A leucine on the face of a helix, with nanobody side chains gathered around it, marked the center of this binding site. It belonged to the target, a coil containing protein from unclassified Zobellviridae. Every structure and every effect on binding described here was computed rather than measured.

The target sequence: MNIEELVAAISEKKSACRQLDKLIINIETEKVVKIAGAGGYYSHSYHDDGMVDAQLQLLRLHRHELQRDLDSLLKKQETLNLLLSGEGL

The starting nanobody: ELQLVESGGGLVQAGGSLTVSCAASGFISSNSVMGWSRQAPGKERELVAMIAYEGRAYYADTVEGRFTISRDNAKNTLYLQMNSLKPEDTAMYYCVAADISLSGGRLSYSWYWGQGTQVTVSG

This is the structural model for those sequences.
């Protein structure tokens, strides 16, 4: 993975994290299951309190996994920046 | 569209073991998370276990140490191996999944669940 690819991957992962945070807040606030959506807009939802809780639990774990991925990418960027600065690239 | 179909449920004696499977038909991305939820009669649905695409697993306290979740990404199949089963584990077990994709700067989210497979623990 070159530096341009790494920067793009970081940007995409940050965007995914922000949009998932928004989805979680919307479900917590509205108390309805979200079935599908894009860009923060969700076109299919229904009410089921037990399913809302299960969906939130799974999405919060998913958000945790996205953060781990992002942290790994940021560590790679830090390492490459140090190497490039030491080598004069 | 992803479809989830569970199988492998049945009757087992307390202390026994059983594995339930979930076949996913359709595309699922490397950003997906899959899991198992269960609902016993008269009780609320609870998330039992979850597994990320890369294989990191999470468990509810009530099953940790007894249940093992795994996924075969090549076959799009999710497994729950249940050991040391107790009557309290009697429930309908549902496969669940969330898939996230990013296209054109927009995050798409989809939530899926199956129809469930019954696990009954006697004795």
């Amino acid at each position: 993975m070159n530096i341009e690819e790494l920067v793009a991957a970081i940007s995409e992962k940050k965007s995914a994290c922000r949009q998932l945070d928004k989805l979680i807040i919307n479900i917590e606030t509205e108390k309805v299951v979200k079935i599908a959506g894009a860009g923060g807009y969700y076109s299919h939802s229904y009410h089921d309190d037990g399913m809302v809780d299960a969906q939130l639990q799974l999405l919060r774990l998913h958000r945790h996994e996205l953060q781990r991925d992002l942290d790994s990418l940021l560590k790679k960027q830090e390492t490459l920046n140090l190497l490039l600065s030491g080598e004069g690239l | 569209e992803l479809q989830l179909v569970e199988s492998g449920g049945g009757l087992v004696q307390a202390g026994g073991s059983l594995t339930v499977s979930c076949a996913a038909s359709g595309f699922i991305s490397s950003n997906s998370v899959m899991g198992w939820s269960r609902q016993a009669p008269g009780k609320e649905r609870e998330l039992v276990a979850m597994i990320a695409y890369e294989g990191r697993a999470y468990y509810a306290d009530t099953v940790e140490g007894r249940f093992t979740i795994s996924r075969d990404n090549a076959k799009n199949t999710l497994y729950l191996q249940m050991n040391s089963l107790k009557p309290e584990d009697t429930a309908m077990y549902y496969c669940v999944a969330a898939d996230i994709s990013l296209s054109g700067g927009r995050l798409s989210y989809s939530w899926y669940w199956g129809q469930g497979t019954q696990v009954t623990v006697s004795g």

Residues were numbered sequentially along each chain, not by an antibody scheme, which made that leucine L58. The binder's CDR1, CDR2 and part of its framework lay against the L58 helix. CDR3 touched it too, and also reached another target helix around Q19 and a strand around I35. Each candidate was built on, and compared with, the best design so far, called the template.

## Candidate 1: R56K

R56K, in CDR2, lowered predicted affinity. The arginine had formed a salt bridge with target E65 while resting against the like-charged R68. Lysine kept the positive charge, but no reliable pose emerged, suggesting that arginine's reach or broad, flat tip mattered too.

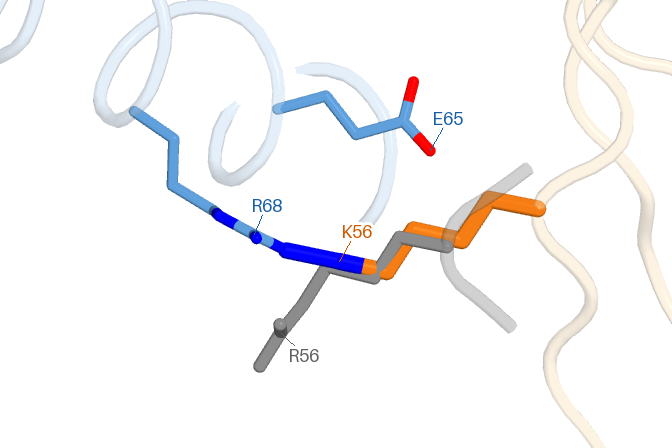
R56K near target E65 and R68, with the old side chain in gray, the new one in orange and target residues in blue. Throughout, dashed lines are the polar contacts of just the one model drawn; the discussion ignores those that don't recur across predictions.

## Candidate 2: N31E

N31E, in CDR1, far outperformed the template in silico. Asparagine had hydrogen-bonded to target K13 and, through its backbone, to H62, whereas glutamate only grazed H62. Elsewhere, binder V33 gained packing on target L61, and binder E44 no longer sat close to the like-charged target D53. A negative charge may have suited the neighborhood of K13, though no salt bridge appeared. This became the template.

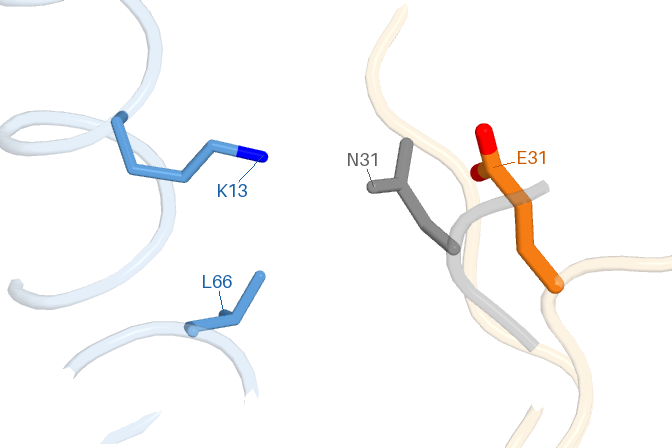
N31E beside target K13 and L66.

## Candidate 3: W111M

W111M, in CDR3, was predicted to destabilize the complex greatly. Tryptophan had spanned target I35, M51, A54, Q55 and L58, with its backbone hydrogen-bonded to that of I35. Methionine retained only Q55 and L58, so the broad ring probably served to bridge strand and helix.

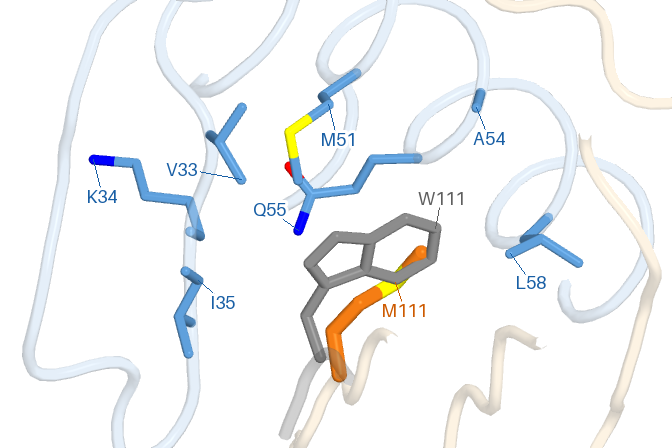
W111M among target I35, M51, Q55 and L58.

## Candidate 4: R106N

The predicted effect of R106N was negative. This CDR3 arginine had leaned on target A38 and hydrogen-bonded to its backbone. Asparagine merely brushed target Q19, perhaps being too short to reach the end of the strand.

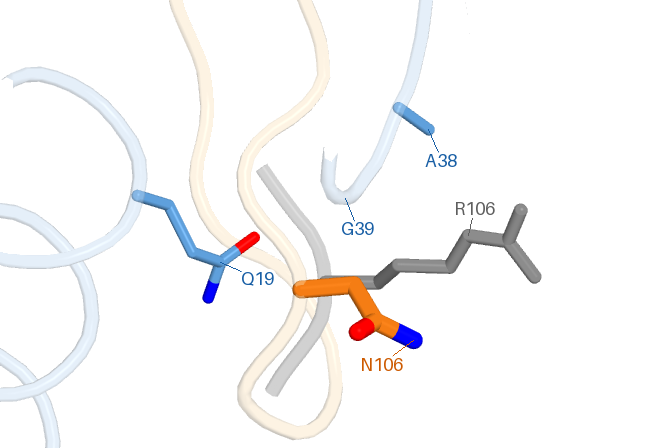
R106N with target Q19, A38 and G39.

## Candidate 5: V96L

V96L left predicted affinity essentially unchanged. At the base of CDR3, valine had touched target L58, and leucine met target M51 instead. One hydrophobic contact apparently substituted for another, and the template kept valine.

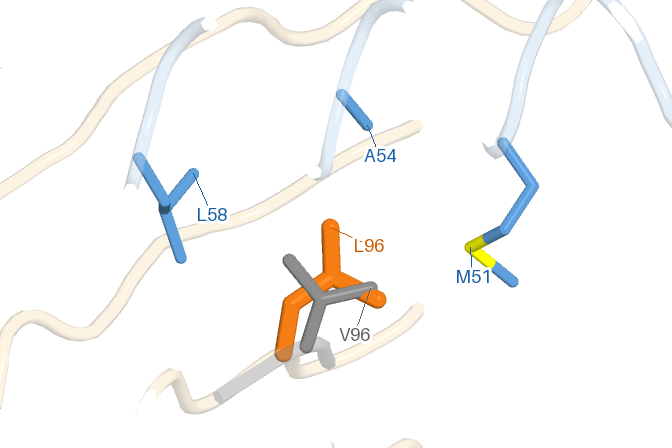
V96L near target M51, A54 and L58.

## Candidate 6: E31L

With E31L, predicted affinity was much lower. Glutamate's faint touch on target H62 gave way to a backbone hydrogen bond, so the contacts did not explain the drop. Since asparagine and leucine both trailed glutamate, charge was a plausible reason.

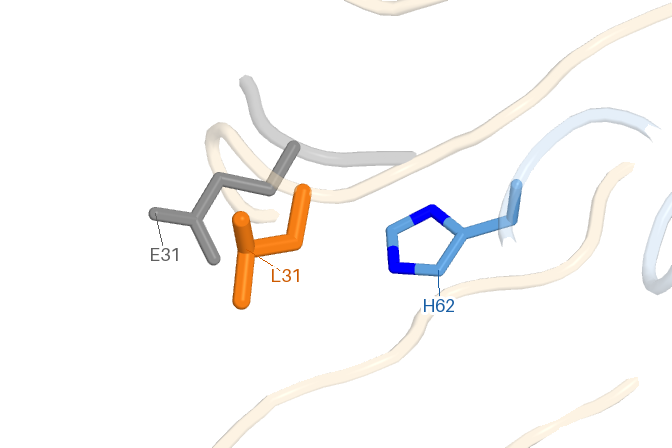
E31L next to target H62.

## Candidate 7: W111I

W111I underperformed severely in silico. Where tryptophan had lain between target I35 and the L58 helix, the isoleucine variant could not be placed with confidence. As with methionine, hydrophobicity without the large ring seemed insufficient.

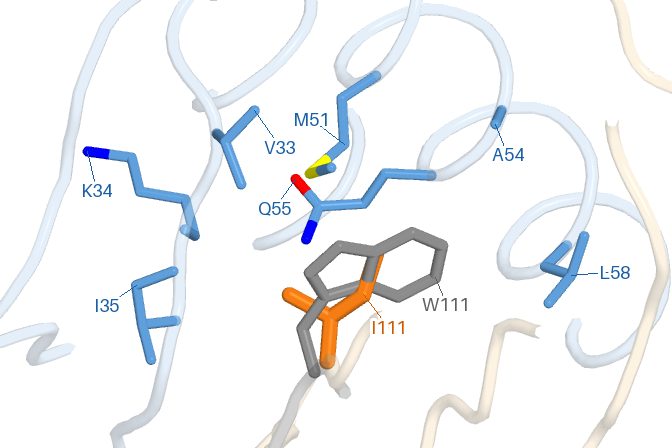
W111I laid onto the earlier design's pose, with target I35, M51, Q55 and L58.

## Candidate 8: V33Q

V33Q, in the binder's CDR1, had a strongly negative predicted effect. Valine had nestled against target L58, L61 and H62, and the variant yielded no dependable pose. A longer, polar side chain was probably hard to accommodate on this largely hydrophobic patch.

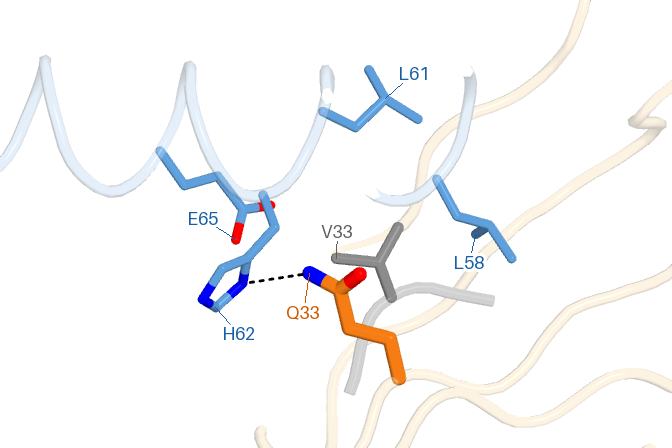
V33Q facing target L58, L61, H62 and E65.

## Candidate 9: I100F

I100F, in CDR3, was predicted to stabilize the complex. Phenylalanine met the same target residues as isoleucine, L20, L59 and H62, and may have filled the space between the helices more fully. Binder E31 also settled against H62, although binder A98 lost contact with target L58. The change joined N31E in the template.

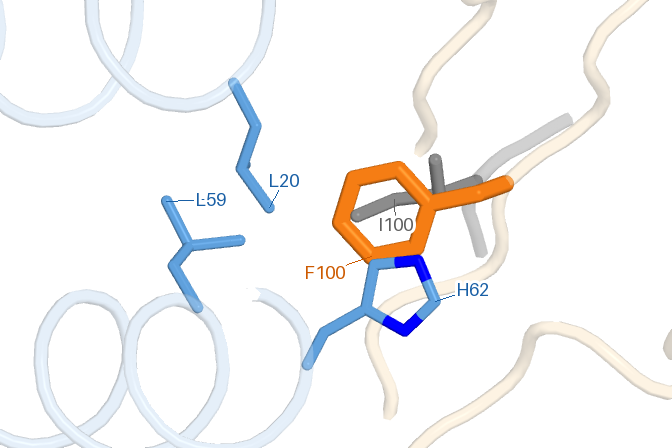
I100F among target L20, L59 and H62.

## Candidate 10: V33Q

On the updated template, V33Q again sharply lowered predicted affinity. The binder's valine had still contacted target L58, L61 and H62, and glutamine again left the pose uncertain. The new ring at binder position 100 evidently did not compensate.

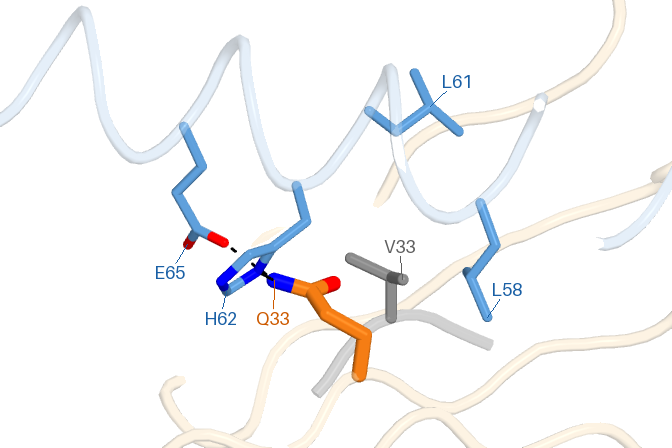
V33Q with target L58, L61, H62 and E65.

## Candidate 11: S110I

S110I fell far below the template in silico. This CDR3 serine had only skimmed target I35 and A36, and no trustworthy pose was found with isoleucine. Such light contacts explained little, though a bulky, branched residue may have lacked room beside the strand.

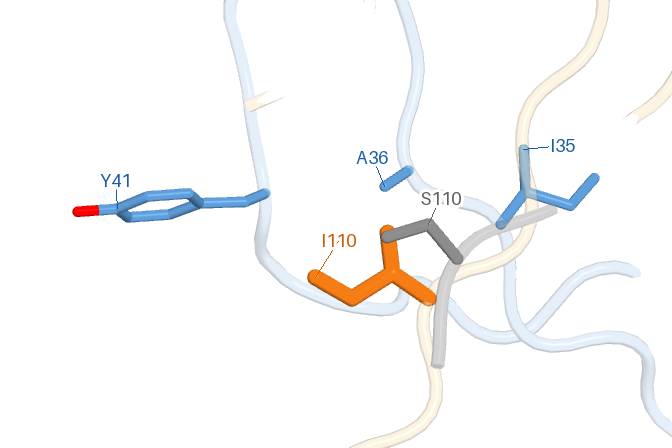
S110I beside target I35, A36 and Y41.

## Candidate 12: Y109T

Predicted affinity was lower with Y109T. The CDR3 tyrosine had packed against target L23, K34, A36, Y42 and L59, hydrogen-bonding to Q55 and the K34 backbone while its own backbone paired with G37. Threonine scarcely reached L23 and A36, and binder W111 lost its backbone bond to target I35. The ring seemed to help hold the loop along the strand.

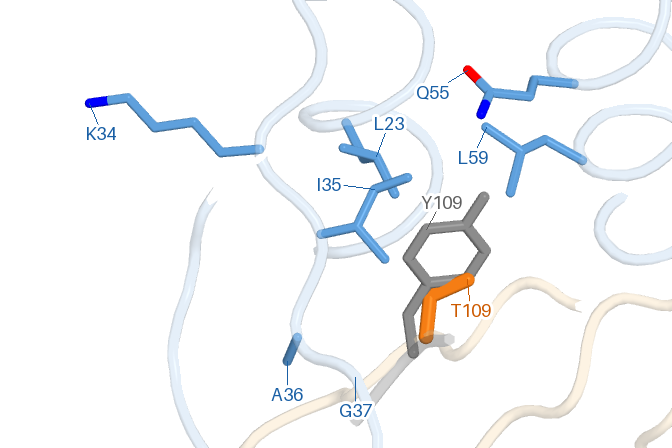
Y109T among target L23, K34, A36, G37, Q55 and L59.

## Candidate 13: Y109G

Y109G was predicted to destabilize the complex severely. It removed the side chain that had lain against target L23, Y42 and L59, and no convincing pose remained. Glycine's flexibility may have compounded the lost packing.

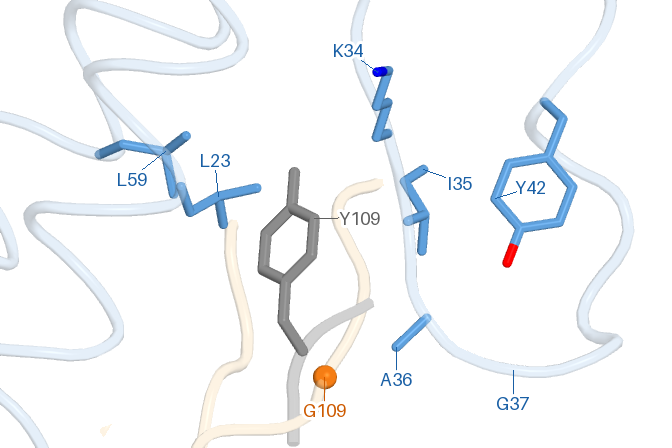
Y109G near target L23, K34, Y42 and L59.

## Candidate 14: W111M

W111M, now alongside binder F100, again had a large negative predicted effect. Methionine held on to target Q55 and L58 but gave up target V33, I35, M51 and A54, along with the backbone bond to I35. Binder W113 also left I35, consistent with a loosened grip on the strand.

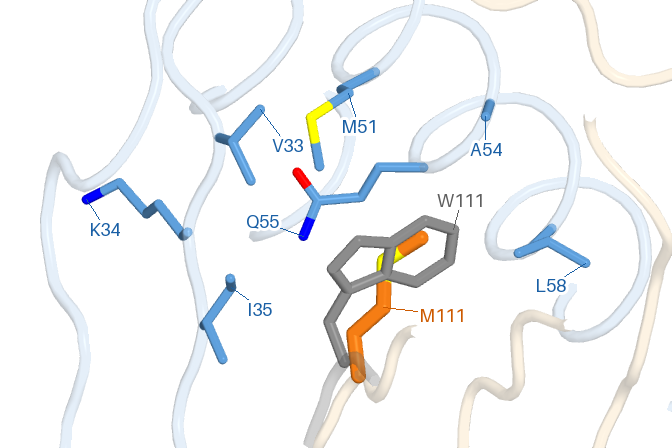
W111M with target V33, I35, M51, A54, Q55 and L58.

## Candidate 15: L107F

L107F, in CDR3, underperformed in silico. Phenylalanine preserved leucine's packing on target Q19 and L20 and added A16, but lost the backbone hydrogen bonds to Q19 and G39. Binder G105, Y109 and W111 lost their backbone bonds to the target as well, suggesting that the larger ring displaced the loop.

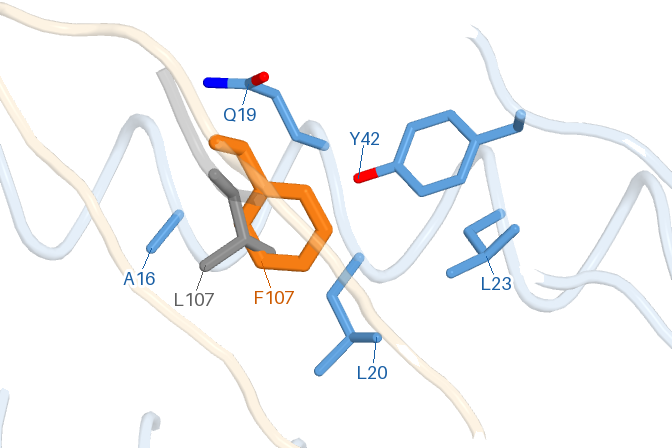
L107F against target A16, Q19, L20, L23 and Y42.

## Candidate 16: L102Y

L102Y gave higher predicted affinity. This CDR3 leucine had rested on target E12 and A16. Tyrosine kept A16 and hydrogen-bonded to target H62, a link between the helices that plausibly accounted for the gain. Binder A98 also regained target L58, and the change was carried into the template.

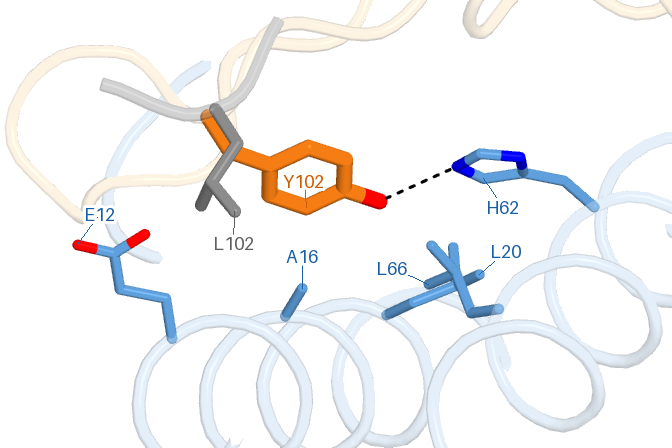
L102Y among target E12, A16, L20, H62 and L66.

## Candidate 17: F100I

The reversion F100I had a negative predicted effect. Either residue contacted target L59 and H62, but with isoleucine, binder Y109 lost its packing on target Y42. The predicted preference for phenylalanine thus held with or without binder Y102, perhaps reflecting a snugger fit.

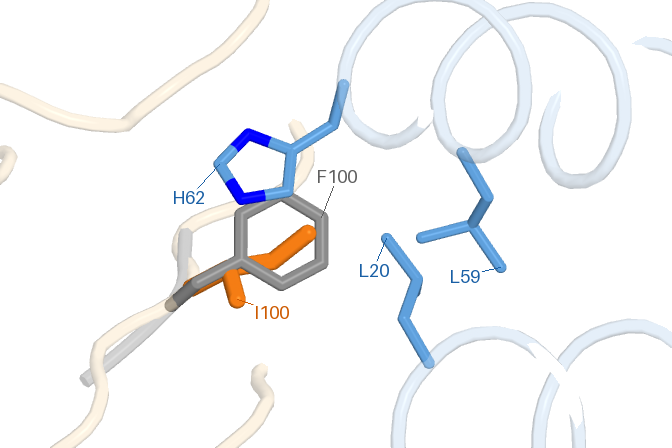
F100I near target L20, L59 and H62.

## Candidate 18: Y58I

Y58I, in the binder's CDR2, was predicted to be about neutral. Isoleucine rested on target L61 just as tyrosine had, while binder R56 picked up target L61 and H64. The aromatic ring appeared dispensable here, but the template retained tyrosine.

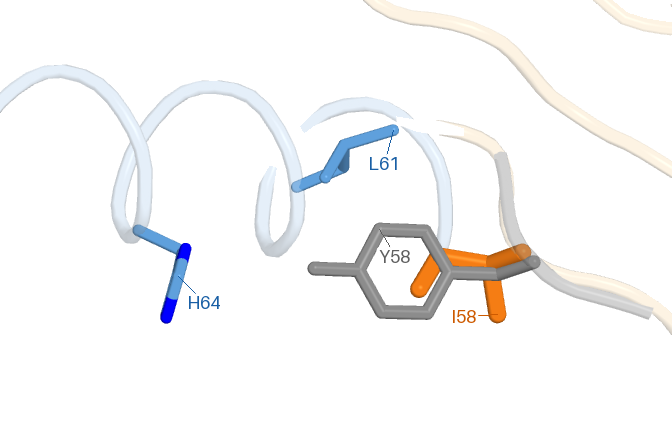
Y58I beside target L61 and H64.

## Candidate 19: Y109N

Y109N reduced predicted affinity. Tyrosine's packing and hydrogen bonds shrank to a glancing contact with target L23, and binder L107 and W111 lost their backbone pairing with target G39 and I35, respectively. Like threonine and glycine, asparagine was probably too small to anchor the loop.

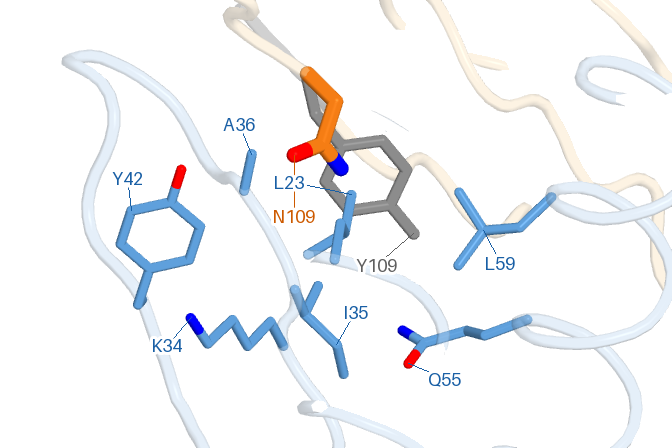
Y109N among target L23, K34, Y42, Q55 and L59.

## The design and the site

The best design overall was candidate 16, which carried N31E+I100F+L102Y. It far outperformed the starting nanobody in silico, and its interface was predicted with confidence.

Its sequence: ELQLVESGGGLVQAGGSLTVSCAASGFISSESVMGWSRQAPGKERELVAMIAYEGRAYYADTVEGRFTISRDNAKNTLYLQMNSLKPEDTAMYYCVAADFSYSGGRLSYSWYWGQGTQVTVSG

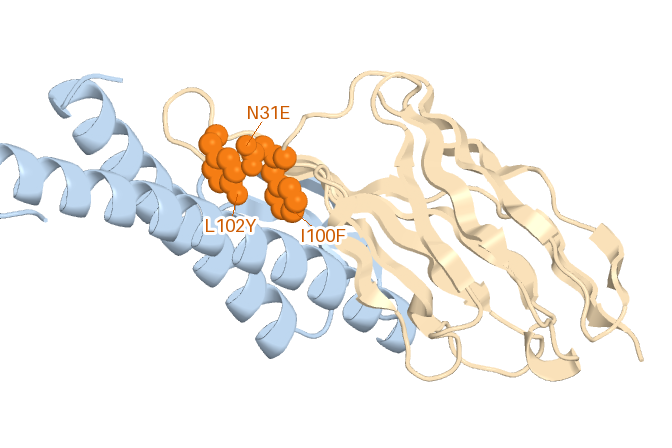
The whole final complex, with the target in pale blue, the binder in pale orange and side chains that differ from the start as orange spheres.

The predictions favored a binder that covered the target's L58 helix with hydrophobic side chains while pairing its CDR3 backbone with target I35, G37 and G39. Large aromatics at binder Y109 and W111 appeared to carry that arrangement, supported by leucine at 107 and a small serine at 110. Between the target helices, the preferred binder residues were phenylalanine at 100 for packing and tyrosine at 102 for a hydrogen bond to target H62.

Elsewhere on the binder, the predictions favored a compact valine at 33, a negatively charged glutamate at 31, and long, charged arginines at 56 and 106. Positions 58 and 96 each tolerated the other hydrophobic residue tried. The changes to avoid, by these predictions, were shrinking the aromatics at 100, 109 or 111, adding bulk at 107 or 110, shortening either arginine, removing the charge at 31, and placing a polar glutamine at 33 against the target's leucines.